# Nanobody substitutions against a CYTH domain-containing protein

The target is a CYTH domain-containing protein.

Target sequence: MTNTEIEKKFLVTSTEFLKQPHTQKKLLQGYLCSEPSRTVRIRTDGMSGYITIKGETHGITRKEYEYTIPLKDAEELIQMCNEKIVKTRHYIPMGKHTYEVDVFEDKNKGLIVAEIELESETENFIKPQWLGKEVSQDSRYYNSQLTKKPYCEWTEN

Starting nanobody: QVQLQESGGGLVQAGGSLRLSCAASGRTRSNLAMGWFRQAPGKEREFVTAINRDGGSTNYADSVKGRFTISRDNAKNTAYLQMNSLKPEDTAVYYCAGRRRSWSDLELAPRYWGQGTQVTVSS

Here is the predicted structure of the unmutated complex.
């Protein structure tokens, strides 16, 4: 048995998810280490700070460790990061799952990405009309990689 | 598949105390982030508290701060909710919830749910 977190990641093709009643949080984050095999992320929602360590992605699975840290420490650690990510996370319930739909700002403005936690790679889930192409395997959409090459710098695809 | 089972609910007089347990079973070898929600009659389910995998971080709804304490025993894959200074407005079905990923999202995006246990606080 494994200690593996499983998620899928999708592009979002419209803002129709906003019409459903839901909760949202504004997130500020940066990376102390952004290597694909081991990332160290500092994040705050303005009320709490978090440190998150993620391992290498294998398919749609990735080991993750996350701890609360003092808000002041999170703010200071984020200032040590070269690049920062600012986004609003929308929590959109869909059946027994909840989509986490991130609307990015600043250098990543225009990017909207939905994530969903699954128990297995084959678990069924509701796919709403605003859900677009799956990008789980495309490392360009990882937040750690967006700090290195922001969406605004992508060539037209 | 992860299963969560609550226990310890019951009837208690206002000002009293009660301790709930939530045992996790199934594929739980890595500890889940765990927490408690409650639903009073005619109301929406609301967040009560959460604890991270190792027990080092906790979060509480304002309405229970100072009265409720979440803890865990990872050897038993069990989370506990100690409820002190109970009030009639604490009457609800209490649900255990869990999540493997980002425990910071447990409040808004729980993945696993227990069946619930009734807590009734009489005046």
């Amino acid at each position: 048995m494994t200690n593996t977190e499983i998620e899928k990641k999708f592009l979002v093709t419209s803002t129709e998810f906003l019409k459903q009643p839901h909760t949202q949080k504004k997130l500020l984050q940066g990376y102390l280490c952004s290597e694909p095999s081991r990332t160290v992320r500092i994040r705050t929602d303005g009320m709490s700070g978090y440190i998150t360590i993620k391992g290498e992605t294998h398919g749609i699975t990735r080991k993750e460790y996350e701890y609360t840290i003092p808000l002041k420490d999170a703010e200071e650690l984020i200032q040590m990061c070269n690049e920062k990510i600012v986004k609003t996370r929308h929590y959109i319930p869909m059946g027994k799952h909840t989509y986490e739909v991130d609307v990015f700002e600043d250098k990543n403005k225009g990017l909207i990405v939905a994530e969903i936690e699954l128990e297995s790679e084959t678990e069924n889930f509701i796919k709403p009309q605003w859900l677009g192409k799956e990008v789980s395997q495309d490392s360009r959409y990882y937040n750690s990689q967006l700090t290195k090459k922001p969406y605004c710098e992508w060539t037209e695809n | 598949q992860v299963q969560l089972q609550e226990s310890g609910g019951g009837l208690v007089q206002a000002g009293g105390s009660l301790r709930l347990s939530c045992a996790a079973s199934g594929r739980t070898r890595s500890n889940l982030a765990m927490g408690w929600f409650r639903q009073a009659p005619g109301k929406e389910r609301e967040f009560v508290t959460a604890i991270n995998r190792d027990g080092g971080s906790t979060n509480y709804a304002d309405s229970v701060k100072g009265r409720f304490t979440i803890s865990r025993d990872n050897a038993k894959n069990t989370a506990y909710l100690q409820m002190n200074s109970l009030k009639p407005e604490d009457t609800a079905v209490y649900y255990c919830a869990g999540r493997r990923r980002s425990w910071s999202d447990l409040e808004l995006a729980p993945r696993y749910w227990g069946q619930g246990t009734q807590v009734t606080v009489s005046s």

All structures and binding outcomes here are computed predictions, and none has been checked by experiment.

## CDR2 and CDR3 along the target's strands

The first design makes Arg101Pro in the nanobody's CDR3 (numbering is sequential along each chain). Arg101 lies against target Glu5 and Glu117. Predicted binding is weaker, so the starting nanobody remains the current lead. Proline still touches target Glu5 but trades Glu117 for Glu64. It has no charge to offer these glutamates and it constrains the backbone, and either could explain the loss.

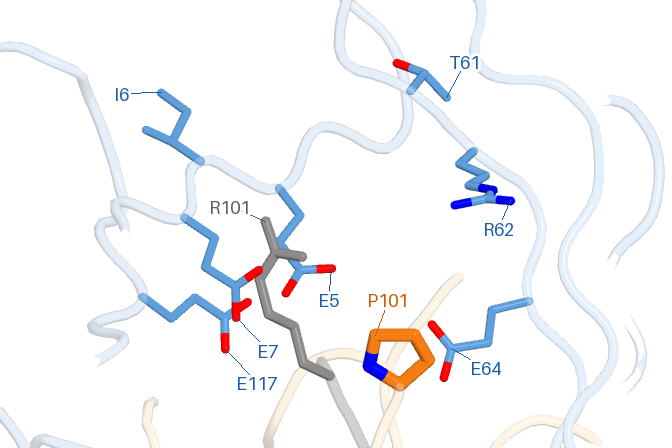
Arg101Pro near target Glu5, Glu64 and Glu117, with the old side chain gray, the new one orange and target residues blue. Only one of the repeated predictions is pictured each time, with dashes for its possible hydrogen bonds; some don't hold up in repeat predictions, and the text doesn't count them.

In CDR2, Ser57Val replaces a serine that hydrogen bonds to the backbone of target Thr68. This design underperforms in silico. Valine rests on target Tyr67, but the bond to Thr68 is gone, as is the one from binder Arg53 to the target's Glu64 backbone. A little nonpolar contact apparently does not repay those losses.

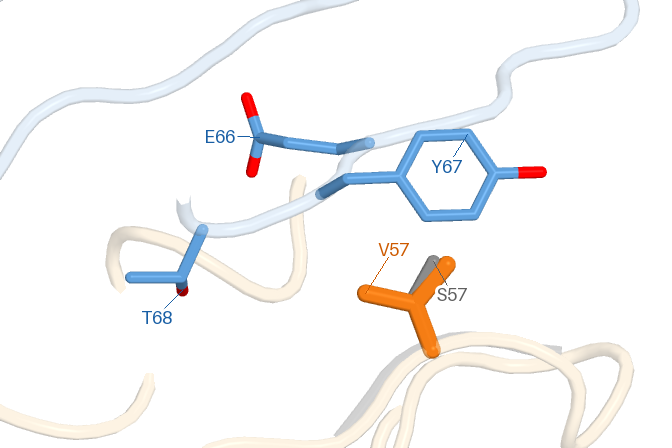
Ser57Val beside target Glu66, Tyr67 and Thr68, with the old binder superimposed on the new pose.

Asn52Val and Arg53Asp come together, also in CDR2. Asn52 only grazes target Glu66 and Tyr67, while Arg53 forms a salt bridge with target Glu5 and bonds to the Glu64 backbone. Computed binding goes down sharply. The nanobody cannot be placed reliably, so there are no new contacts to read. An aspartate facing glutamates is a plausible cause, though the valine may contribute.

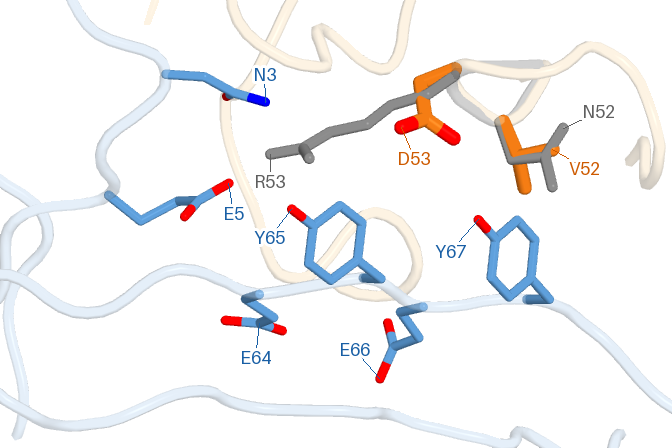
Asn52Val and Arg53Asp overlaid on the earlier pose, near target Glu5, Glu64, Glu66 and Tyr67.

The next design pairs Arg101Lys with Arg111Ser in CDR3. Arg101 touches target Glu5 and Glu117, and Arg111 lies against target His97 and Glu117 while forming salt bridges with Glu119 and Glu123. The pair weakens predicted binding. Lys101 makes salt bridges with target Glu7, Glu100 and Glu115, whereas Ser111 manages only a hydrogen bond to Glu117. That points toward the lost charge and reach at binder position 111, although neither substitution is tested alone.

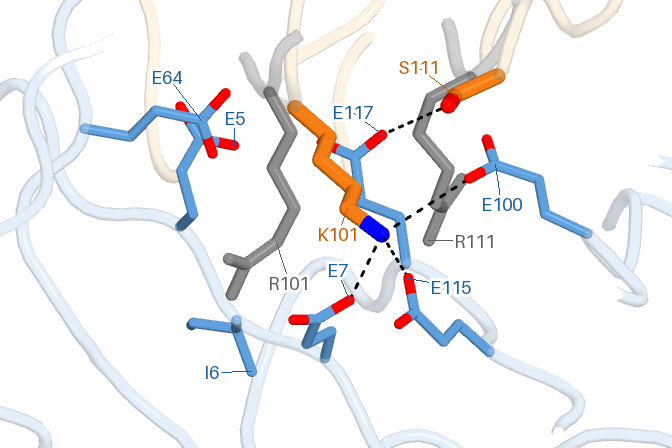
Arg101Lys and Arg111Ser with target Glu7, Glu100, Glu115 and Glu117.

## CDR1 and the middle of CDR3

Arg29Lys changes a CDR1 residue that just brushes target Thr2. Computed binding is essentially unchanged, and the substitution is not kept. Lysine makes similarly faint contact with target Met1, so exchanging positive side chains at this edge seems to matter little.

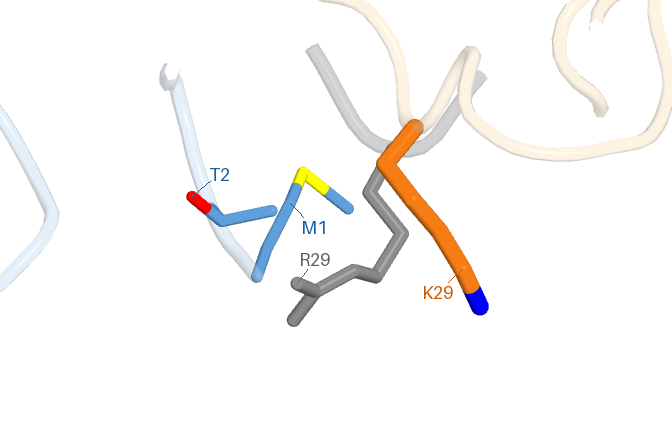
Arg29Lys next to target Met1 and Thr2.

Arg101Phe and Asp105Met make two charged CDR3 residues nonpolar. Arg101 sits against target Glu5 and Glu117. Asp105 forms a salt bridge with target Arg89 and hydrogen bonds to Tyr91, though it also lies near the like charge of Glu100. The design underperforms badly in silico, and no trustworthy binding geometry emerges. Any relief from repulsion is probably outweighed by the loss of polar partners, but the damage cannot be divided between the substitutions.

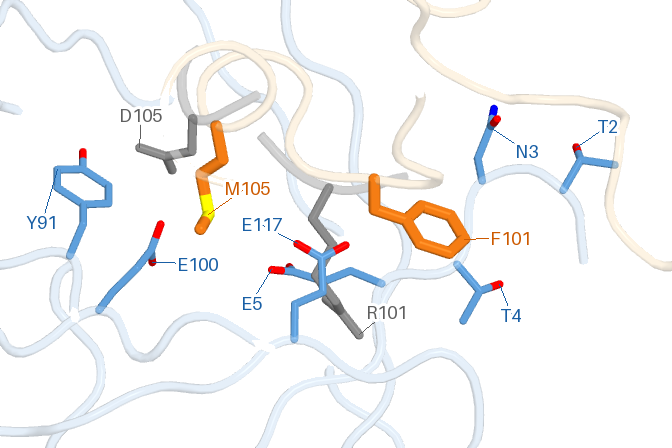
Arg101Phe and Asp105Met with target Glu5, Tyr91, Glu100 and Glu117.

Trp103Arg replaces a CDR3 residue whose ring leans on target Tyr50 and Glu66 and whose backbone bonds to Glu66. Predicted binding stays about level, and the current lead keeps its tryptophan. Arginine finds different neighbors, forming a salt bridge with target Glu115 close to the target's positive Arg41, Arg43, Lys54 and Arg89. Attraction and repulsion may roughly cancel in this arrangement.

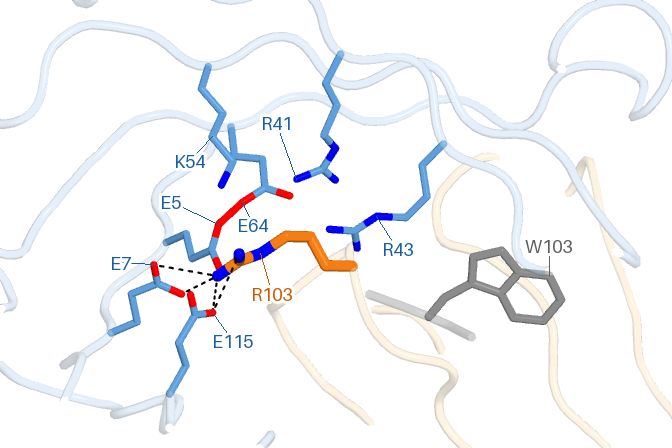
Trp103Arg among target Arg41, Arg43, Lys54 and Glu115, with the old binder superimposed on the new pose.

## Around target Tyr91 and Thr68

Ala109His enlarges a small CDR3 residue that sits against target Tyr91 and Thr98. Computed binding goes down. Histidine keeps contact with Tyr91 and hydrogen bonds to target Thr23, but binder Leu108 loses its hold on both. Binder Asp105 also switches its salt bridge from target Arg89 to Lys25. The ring seems to crowd its neighbors, at a cost that new salt bridges from binder Arg100 do not cover.

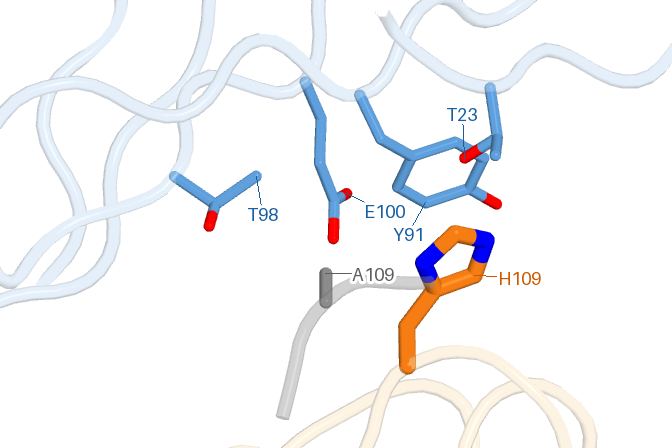
Ala109His with target Thr23, Tyr91 and Thr98.

Ser57Tyr returns to the CDR2 serine that bonds to the target's Thr68 backbone. The result is weaker predicted binding. Tyrosine touches Thr68 without making that bond, and binder Arg53 again loses its bond to the target's Glu64 backbone. Together with the valine result, this suggests the position needs a hydroxyl on a short side chain.

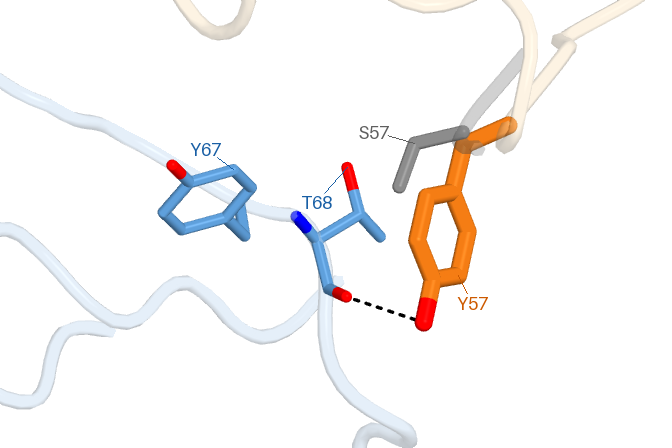
Ser57Tyr beside target Tyr67 and Thr68.

Leu108Tyr alters the CDR3 residue lying across target Thr23, Lys25 and Tyr91. It outperforms the starting nanobody in silico and becomes the current lead. Tyrosine covers the same residues, and its broad ring may fit better against the target's aromatic ring and lysine chain. Gains elsewhere could also help: binder Ser57 now touches target Tyr67, binder Arg100 pairs with target Glu119, and binder Trp103 bonds to the target's Glu66 backbone.

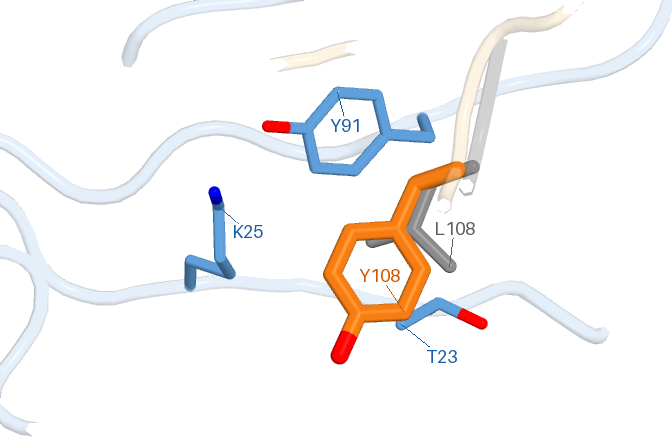
Leu108Tyr with target Thr23, Lys25 and Tyr91.

With Tyr108 in place, Ala109Arg puts a long, charged side chain where alanine meets target Tyr91 and Thr98. Predicted binding is much weaker. The arginine does form salt bridges with target Glu100 and Glu117, but binder Arg99 loses its bridge to the former and binder Arg100 its backbone bond to the latter. Binder Ser57 also loses its bond to target Thr68. The new residue probably competes for partners that the loop already uses.

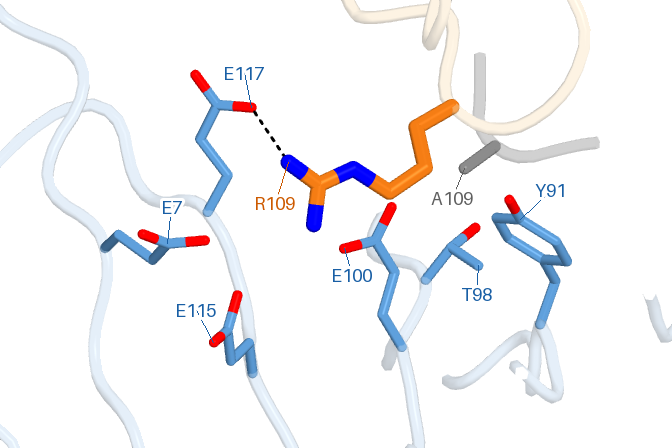
Ala109Arg with target Tyr91, Thr98, Glu100 and Glu117.

## CDR1 and the target's N terminus

Thr28Ser trims a CDR1 residue that has no lasting contact with the target. The design performs on a par with the current lead in silico and is set aside. Serine makes no consistent contact either. The salt bridge from binder Arg100 to target Glu119 disappears, which suggests it is dispensable.

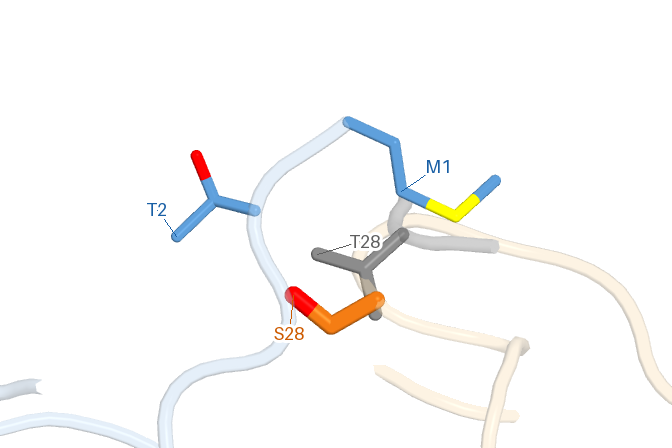
Thr28Ser with target Met1 and Thr2.

Asn31Arg replaces a CDR1 residue that touches and hydrogen bonds to target Asn3. Computed binding hardly moves, so Asn31 stays. Arginine lies against target Met1, and its backbone bonds to that of target Thr2. This looks like an even trade of peripheral contacts.

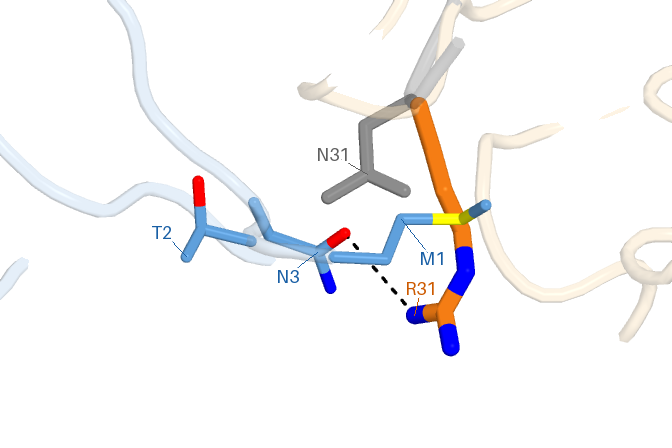
Asn31Arg beside target Met1, Thr2 and Asn3.

## CDR2 and CDR3 among the target's tyrosines and glutamates

Asp54Leu in CDR2 is combined with Arg101Lys in CDR3. In the current lead, Asp54 hydrogen bonds to target Tyr67, and Arg101 is now modelled in salt bridges with target Glu5, Glu7, Glu100 and Glu115. Predicted binding is about the same, and neither substitution is carried forward. Leu54 touches target Met1, while Lys101 keeps those bridges except the one to Glu5. Unless opposing effects are cancelling, lysine can stand in at binder position 101, adding to the suspicion that Arg111Ser caused the earlier loss.

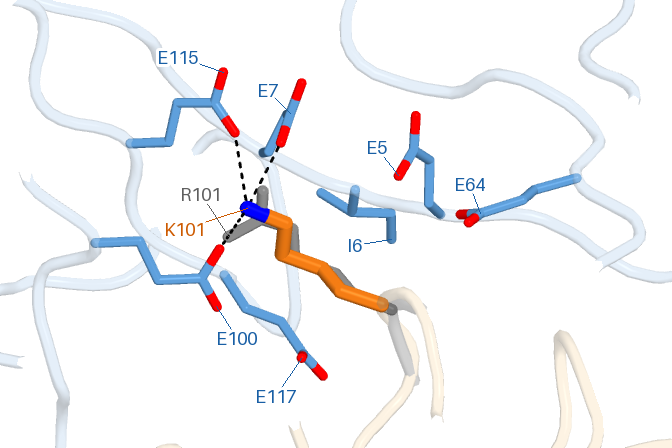
Arg101Lys among target Glu5, Glu7, Glu100, Glu115 and Glu117.

Another design joins Asp54Ser to Trp103Phe. Asp54 bonds to target Tyr67, while Trp103 contacts target Tyr50, Glu66 and Thr68 and bonds to the Glu66 backbone. Computed binding goes up, and both substitutions join Tyr108 in the current lead. Ser54 only skims target Asn3 and Tyr67, and Phe103 settles against target Tyr50, Glu66 and Tyr67. Binder Arg100 and Arg101 gain packing against target Glu117 and Glu115, respectively. The smaller ring may seat the loop better, or shedding a negative charge may suit this acidic surface, but the two effects are not separated.

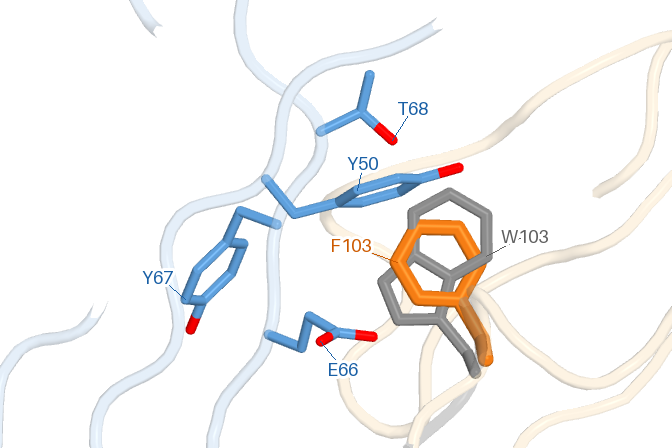
Trp103Phe with target Tyr50, Glu66, Tyr67 and Thr68.

Ser104Tyr comes with the reversion Tyr108Leu, both in CDR3. Ser104 touches target Tyr50, bonds through its backbone to target Lys25 and Glu66, and also bonds to Glu66 with its hydroxyl. Tyr108 covers target Thr23, Lys25 and Tyr91. Predicted binding is far weaker. Leu108 touches that same patch, and Tyr104 reaches target Arg41 and Arg43 with hydrogen bonds, but binder Arg53 loses its contact with target Asn3 and its bond to the Glu64 backbone. The reversion presumably gives back an earlier gain, and bulk at binder position 104 may disturb the fit further.

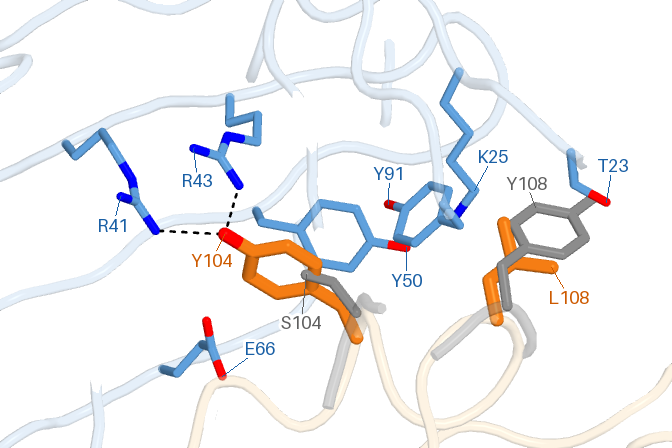
Ser104Tyr and Tyr108Leu with target Lys25, Arg41, Arg43, Tyr50, Glu66 and Tyr91.

Arg53Asn in CDR2 is paired with Ala109Ile in CDR3. Arg53 now touches target Asn3 and holds Glu64 by a salt bridge and a bond to its backbone, while Ala109 rests on target Tyr91 and Thr98. The design underperforms the current lead in silico. Asn53 only bonds to target Asn3. Ile109 extends to target Glu100, and binder Arg99 and Arg100 lose their links to target Glu100 and Glu117, as they did with Ala109Arg. Both crowding and the lost positive charge are plausible causes.

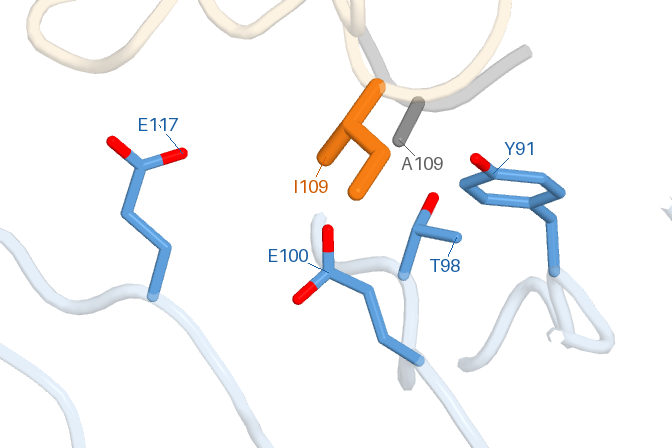
Ala109Ile with target Tyr91, Thr98, Glu100 and Glu117.

## The interface as a whole

The best design overall carries Asp54Ser, Trp103Phe and Leu108Tyr. Its predicted binding is much stronger than the starting nanobody's, and its interface is modelled with confidence.

Final sequence: QVQLQESGGGLVQAGGSLRLSCAASGRTRSNLAMGWFRQAPGKEREFVTAINRSGGSTNYADSVKGRFTISRDNAKNTAYLQMNSLKPEDTAVYYCAGRRRSFSDLEYAPRYWGQGTQVTVSS

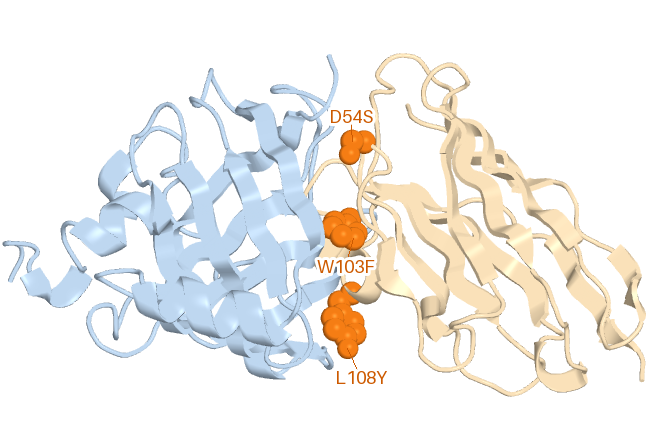
The whole final complex, with the target pale blue, the binder pale orange and side chains that differ from the start as orange spheres.

The predictions favor a binder that meets this target's glutamates with positive side chains. Binder Arg99 and Arg101 serve the target's cluster of Glu7, Glu100, Glu115 and Glu117, and lysine appears acceptable at 101. Binder Arg111 pairs with target Glu123, and binder Arg53 with target Glu64. Binder Asp105 supplies the opposite charge for target Lys25 and Arg89.

For packing, the clearest preference is tyrosine over leucine at binder position 108, across target Thr23, Lys25 and Tyr91. Phenylalanine at binder position 103, against target Tyr50 and Tyr67, is favored in combination with serine at 54. Small residues suit the binder at Ser57, Ala109 and, less certainly, Ser104, while the CDR1 substitutions tried make little difference.

The predictions argue against enlarging those small residues, putting proline at binder position 101, or stripping charge from the residues that meet the glutamates. They also discourage adding a salt bridge where it takes a partner away from a neighboring binder residue.